# Tuning a nanobody against an ArsR family regulator

An asparagine near the end of a helix, just before the chain turns into a loop, is the landmark of this site. The target is a bacterial regulatory protein of the ArsR family from Thiotrichales, and the binder is a 113-residue nanobody. All structures here are computed, and every verdict on binding is read from those models, with nothing measured.

Target sequence: MSSITNFLKVISDKNRLIILYVLNKNTLCVCDIQKLISLTQGALSIQLKNLVTTGLLESFKQGKWVFYKLDKNIPKYQLNILNELFKQVDKDEEVQQIISRLEISEICKI

Starting nanobody: QVQLVESGGGLVQPGRSLRLSCAASGYTLSGFYNAWYRQAPGKQRELVASIGGIGNIDYADSVKGRFTISRDNGKNTVYLQMNSLKPEDTAVYYCNVNLFRYWGQGTQVTVSS

Numbering is sequential along each chain, not an antibody scheme. That asparagine is the target's Asn24, approached by the nanobody's CDR2, while CDR1 and CDR3 lie against the target's Lys25 to Thr27 and C-terminal region. Mutations are always in the nanobody, and each design is compared with the parent sequence, meaning the best one so far.

## R101Y+Y102P

In CDR3, Arg101 forms a salt bridge with the target's Asp32 and hydrogen-bonds to its Ser105 backbone, while Tyr102 grazes its Lys109 and Ile110. The modelled interface deteriorates, and no reliable binding mode emerges. Losing the charge could be responsible, as could proline's constraint on the backbone.

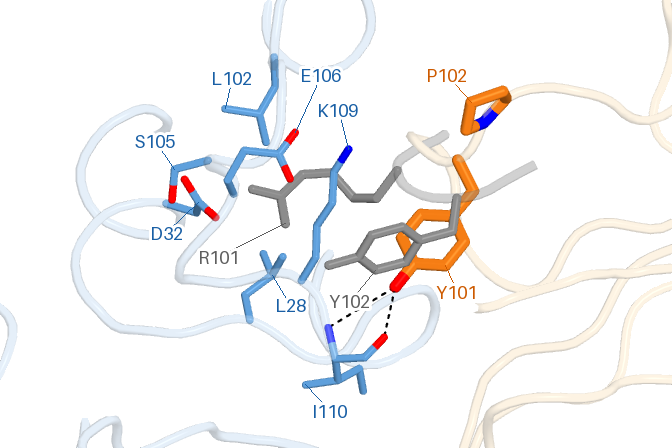
R101Y+Y102P near target Asp32, Ser105 and Ile110, with old side chains gray, new ones orange and target residues blue. These views use one predicted model apiece and draw its polar contacts as dashes; the text counts only contacts that most of the models share.

## G52N+G53K

These CDR2 glycines brush the target's Asn24 and Lys69, respectively. Replacing both is expected to reduce affinity. The nanobody cannot be placed with certainty, perhaps because two sizeable side chains crowd a close approach.

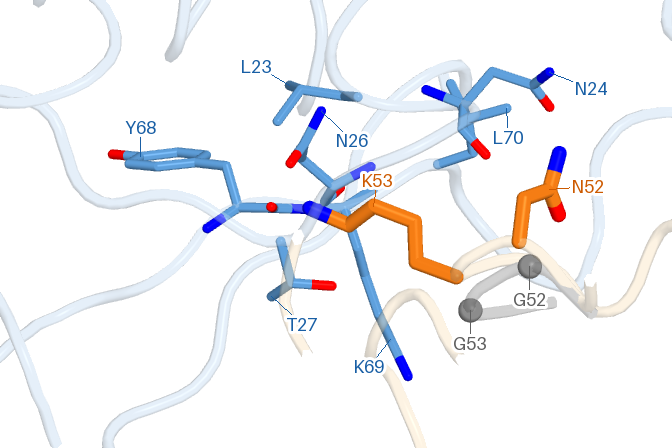
G52N+G53K superposed on the parent's pose, near target Asn24 and Lys69.

## N34S+N56T

Asn34 in CDR1 has no lasting target contact, and Asn56 in CDR2 hydrogen-bonds to the target's Asn24. The pair is predicted to be harmful, leaving the docking uncertain. Threonine may be unable to reproduce the amide's bond.

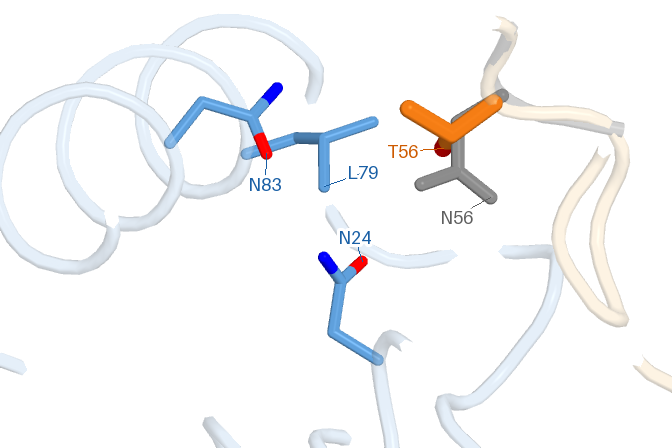
N56T superposed on the parent's pose, near target Asn24 and Asn83.

## T28H+G53A

Thr28 in CDR1 makes no consistent contact, and Gly53 only skims the target's Lys69. Here the modelled interface improves greatly, and this becomes the parent sequence.

Ala53 packs against the target's Asn24 and Leu70 and hydrogen-bonds to Asn24 through its backbone. Neighbouring Ile54 gains a backbone bond to the same asparagine and packing with the target's Leu82 and Asn83, although Phe32 leaves the target's Ile110. His28 finds no steady partner, so a methyl group settling CDR2 is the likelier explanation, though it is not tested alone.

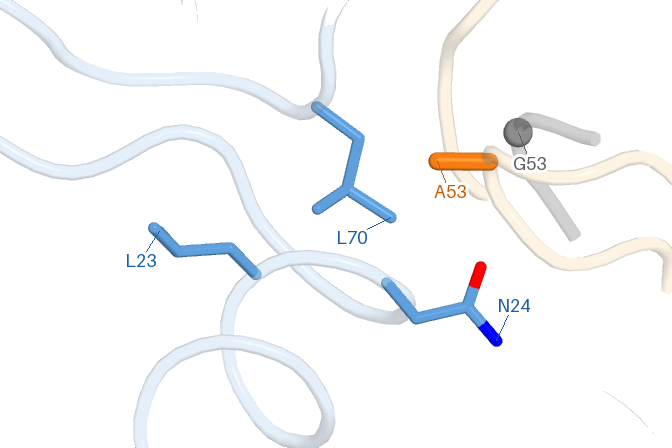
G53A beside target Leu23, Asn24 and Leu70, with the old binder superposed on the new pose.

## F32D+G55D

Phe32 in CDR1 rests on the target's Thr27 and Lys69, while Gly55 in CDR2 has no regular contact. The change is expected to enhance affinity, and both mutations are carried forward. Asp32 hydrogen-bonds to that threonine and forms a salt bridge with the lysine, whereas Asp55 stays unengaged. A carboxylate plausibly suits this polar patch better than a ring.

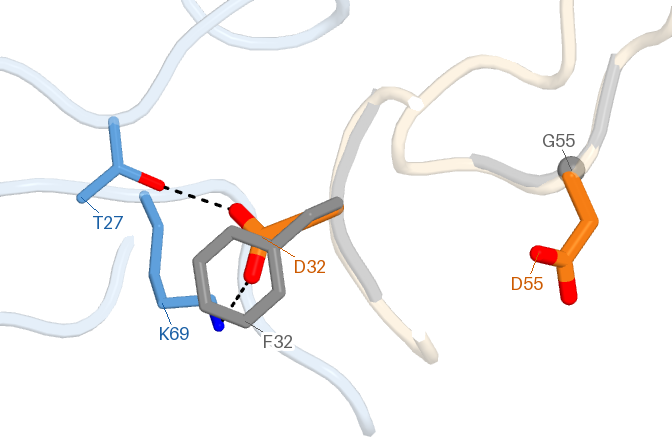
F32D+G55D with target Thr27 and Lys69.

## N56Q+Y102W

Asn56 bonds to the target's Asn24 and packs on its Asn83, and Tyr102 lightly touches its Ile110. This combination is predicted to be harmful. Gln56 keeps both interactions and Trp102 packs on the isoleucine. Ile54 gains the target's Leu70, while Leu99 loses the target's Leu102. These contacts give no clear explanation.

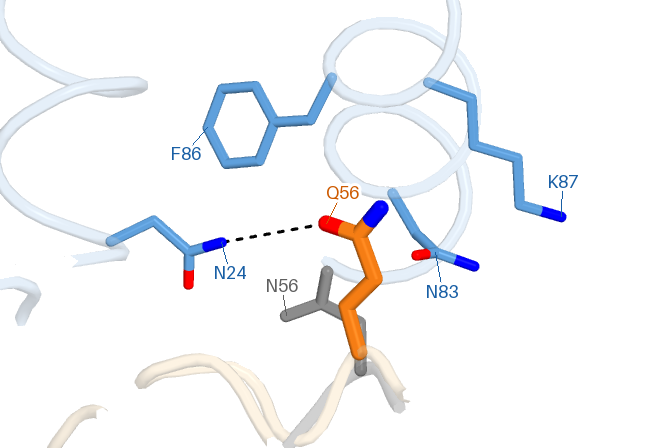
N56Q among target Asn24, Asn83 and Phe86.

## A53G+N98E

Ala53 sits against the target's Asn24 and Leu70, and Asn98 in CDR3 against its Asn26. The modelled interface deteriorates sharply. Gly53 retains the backbone bonds but loses the packing. Glu98 adds a bond to the target's Thr27 backbone, while Arg101 loses one to Asn26. Either the missing methyl or the new charge could be costly.

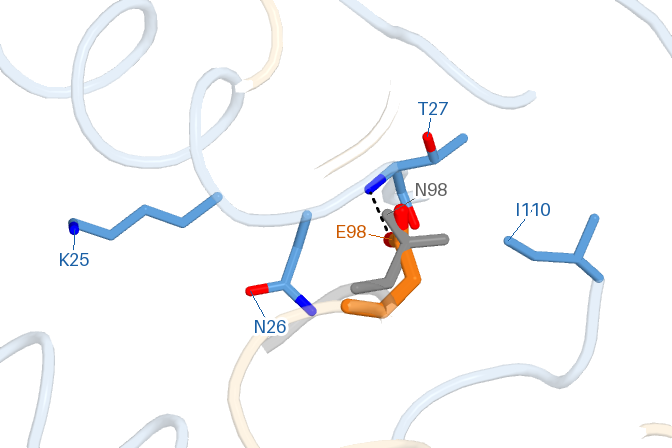
N98E beside target Lys25, Asn26 and Thr27.

## N56A+R101K

Asn56 bonds to the target's Asn24. Arg101 bonds to the target's Asn26 and the backbone of Thr27 and Cys108, and packs on Ile107 and Ile110. Lower affinity is expected from this pair. Ala56 gives up its bond, and of the arginine's bonds Lys101 keeps only that to Thr27. Charge alone may not replace a guanidinium group that reaches several acceptors.

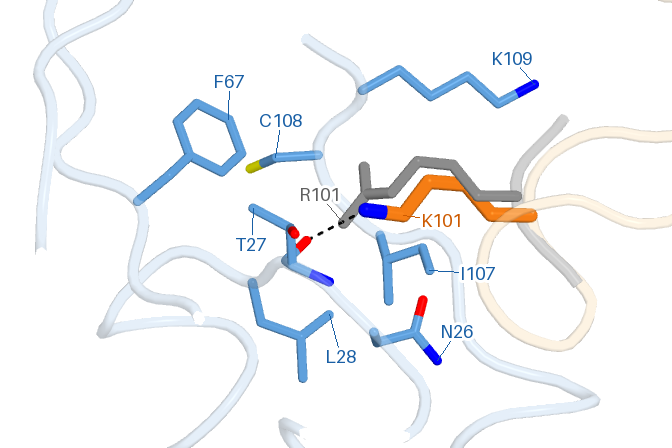
R101K among target Asn26, Thr27, Ile107 and Cys108.

## G52N+Y102I

Gly52 and Tyr102 make only glancing contact, with the target's Asn24 and Ile110 respectively. The prediction is that these mutations are harmful. Asn52 bonds to Asn24, but the nanobody shifts: Ala53 loses a bond to that residue, and the nanobody's Asp32 loses both partners. Ile102 merely grazes the target's Ile104. A side chain at 52 may displace better interactions than it adds.

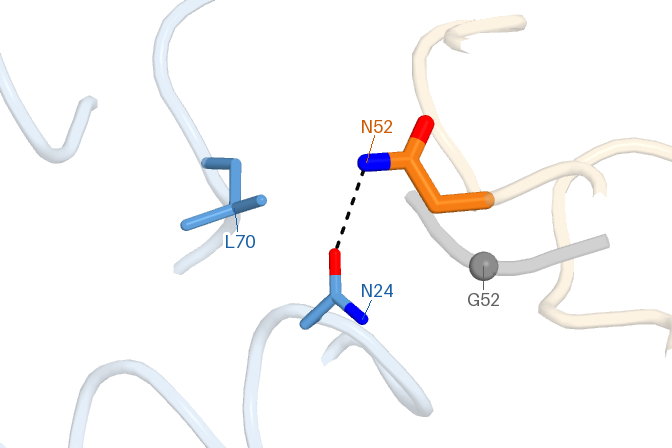
G52N next to target Asn24 and Leu70.

## Y33R+L99Y

Tyr33 in CDR1 lies on the target's Lys25. Leu99 in CDR3 packs on the target's Lys25, Ile99 and Leu102, with backbone bonds to Lys25 and Asn26. A large drop in affinity is expected, and no dependable complex is found. Arginine may repel the lysine, and tyrosine may overfill the leucine's space.

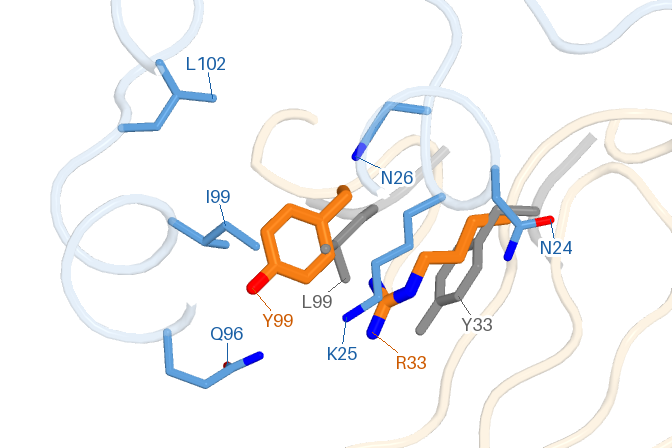
Y33R+L99Y around target Lys25, Ile99 and Leu102.

## Y33F+N34G

Tyr33 packs on the target's Lys25, while Asn34 has no stable partner. The modelled interface improves, making this the parent sequence. Phe33 keeps the packing and Gly34 remains out of steady contact. Ser30 gains a backbone bond to the target's Lys69 as the nanobody's Asp32 loses its salt bridge there. CDR1 may sit more comfortably, but the contacts do not show which mutation matters.

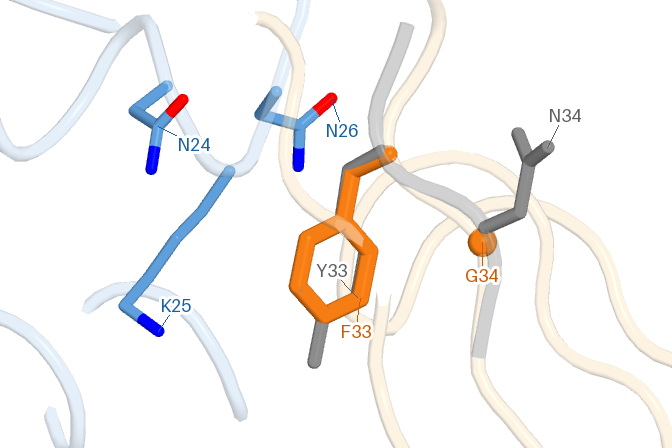
Y33F+N34G near target Asn24, Lys25 and Asn26.

## G52F+R101D

Gly52 lies just off the target's Asn24, and Arg101 bonds to the target's Asn26, Thr27 and Cys108. The result is predicted to be very harmful, with no trustworthy docking. A ring probably crowds CDR2, and aspartate cannot donate hydrogen bonds to backbone carbonyls.

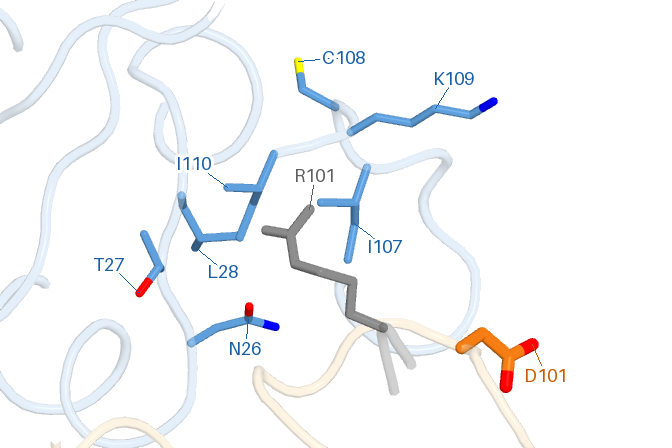
R101D superposed on the parent's pose, near target Asn26, Thr27 and Cys108.

## G52M+N98L

Gly52 skims the target's Asn24, and Asn98 rests on its Asn26. Affinity is expected to fall steeply, and the model settles on no convincing arrangement. Even flexible methionine may be too large at 52, while leucine brings a nonpolar group to a polar loop.

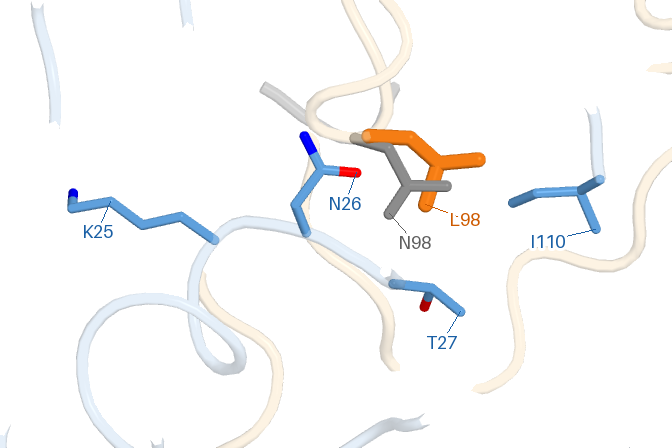
N98L superposed on the parent's pose, near target Asn26 and Thr27.

## F33Y+F100R

Phe33 covers the target's Lys25, and Phe100 in CDR3 packs on its Ile99, Leu102 and Glu103. The modelled interface deteriorates badly. Tyr33 keeps its contact, but the nanobody moves. Arg100 forms a salt bridge with the target's Glu103, while framework Arg45 loses its own, and the Tyr27 and Ser30 contacts disappear. The new bridge seems only to replace an existing one, at the cost of a hydrophobic ring.

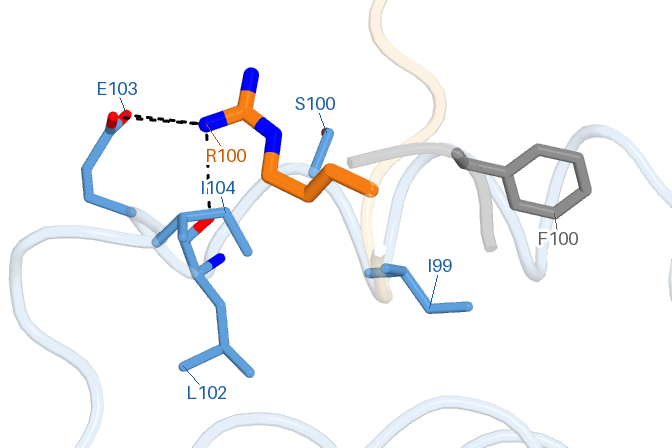
F100R near target Ile99 and Glu103, with the old binder superposed on the new pose.

## F33S+L99Q

Phe33 and Leu99 both touch the target's Lys25, and the leucine also reaches its Ile99 and Leu102. These mutations are predicted to be severely harmful. Ser33 bonds to the lysine's backbone, but Gln99 loses both hydrophobic partners, and Arg45 loses its salt bridge. Added polar bonds apparently do not repay the lost nonpolar packing.

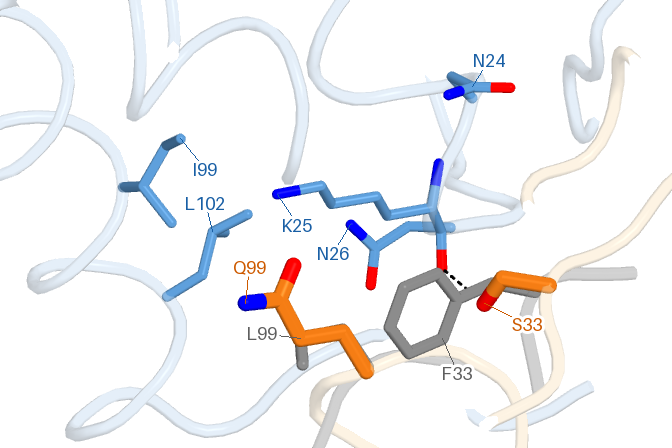
F33S+L99Q around target Lys25, Ile99 and Leu102.

## A53T+N98E

Ala53 fits against the target's Asn24 and Leu70, and Asn98 against its Asn26. This design is expected to reduce affinity greatly. Thr53 bonds to the target's Leu23 backbone but leaves Leu70, and Glu98 makes only faint contacts. The pose changes, costing interactions from Tyr27, Ser30 and Arg45. Threonine's branch may be too bulky, though glutamate could also be responsible.

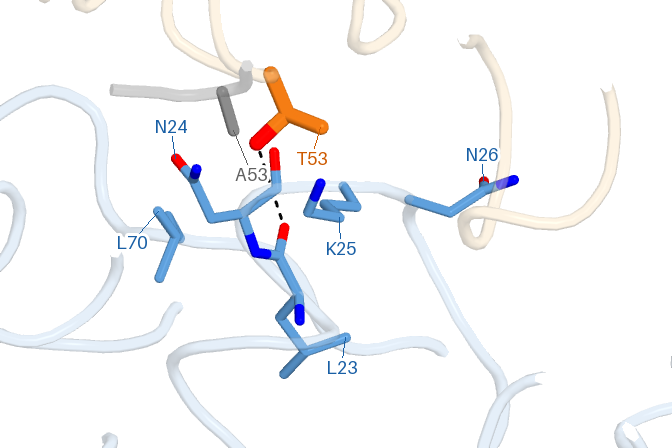
A53T among target Leu23, Asn24 and Leu70.

## N56R+F100Y

Asn56 bonds to the target's Asn24, and Phe100 lies across its Ile99, Leu102 and Glu103. In the model, the interface deteriorates markedly. Arg56 trades that bond for a salt bridge with the target's Asp90, and Tyr100 loses Ile99. The neighbouring Leu99 and Arg101 also shed contacts. The nanobody's Asp32 regains its salt bridge, but peripheral charge pairs seem unable to offset a looser centre.

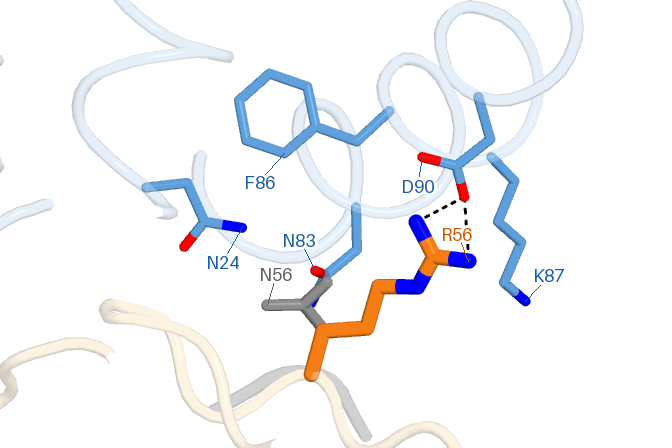
N56R near target Asn24, Lys87 and Asp90.

## N98E+F100L

Asn98 touches the target's Asn26, while Phe100 spans its Ile99, Leu102 and Glu103. The predicted harm is large. Glu98 gains bonds to the target's Thr27, but Leu100 retains only Glu103. Leu99 loses the target's Leu102 and Arg45 its salt bridge, though the nanobody's Asp32 recovers one. Leucine may be too small to replace the ring, but glutamate's share is unresolved.

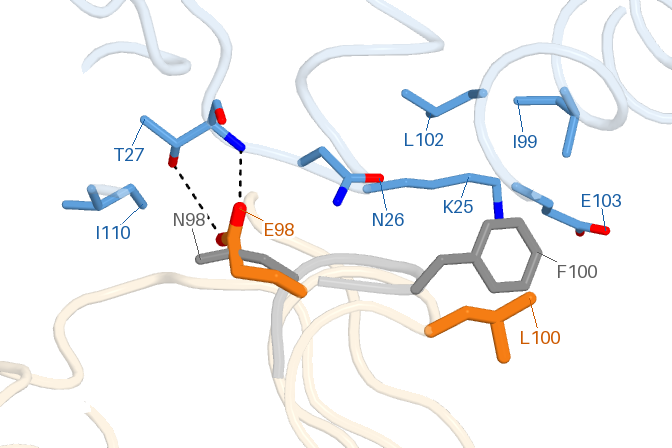
N98E+F100L with target Asn26, Thr27, Ile99 and Glu103.

## The resulting nanobody

The best design overall carries T28H+F32D+Y33F+N34G+G53A+G55D. Its interface is predicted with confidence and is expected to give much higher affinity than the start.

Final sequence: QVQLVESGGGLVQPGRSLRLSCAASGYHLSGDFGAWYRQAPGKQRELVASIGAIDNIDYADSVKGRFTISRDNGKNTVYLQMNSLKPEDTAVYYCNVNLFRYWGQGTQVTVSS

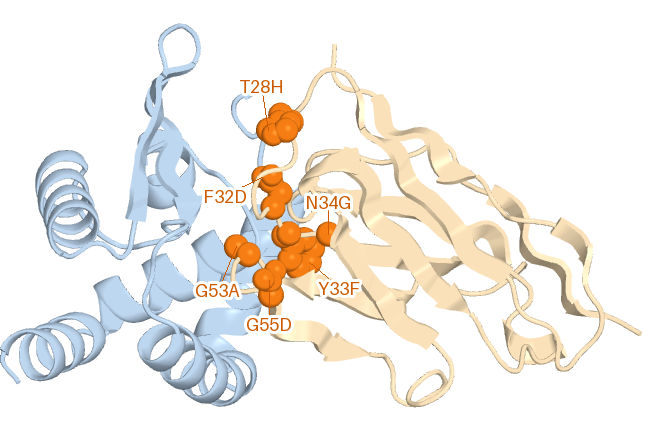
The whole complex, with the target pale blue, the nanobody pale orange and side chains that differ from the start as orange spheres.

## What this target wants

Because mutations come in pairs, the preferences at single positions are inferences. Around the target's Asn24, the predictions favor a compact CDR2: glycine at 52, alanine at 53 and asparagine at 56, with Ile54 packing on the target's Leu79, Leu82, Asn83 and Phe86. In CDR1, they favor Phe33 over the target's Lys25. Aspartate is accepted at 32, although its salt bridge appears dispensable.

In CDR3, they favor a small neutral amide at 98, with Leu99 and Phe100 covering the target's Ile99 and Leu102. Arg101 supplies several hydrogen bonds along the target's loops, and framework Arg45 pairs with the target's Glu103.

The predictions argue against any enlargement at 52, more than a methyl at 53, glutamate at 98 and polar replacements at 99 or 100. An extra hydrogen bond or salt bridge is not favored when it displaces this backbone pairing and hydrophobic packing.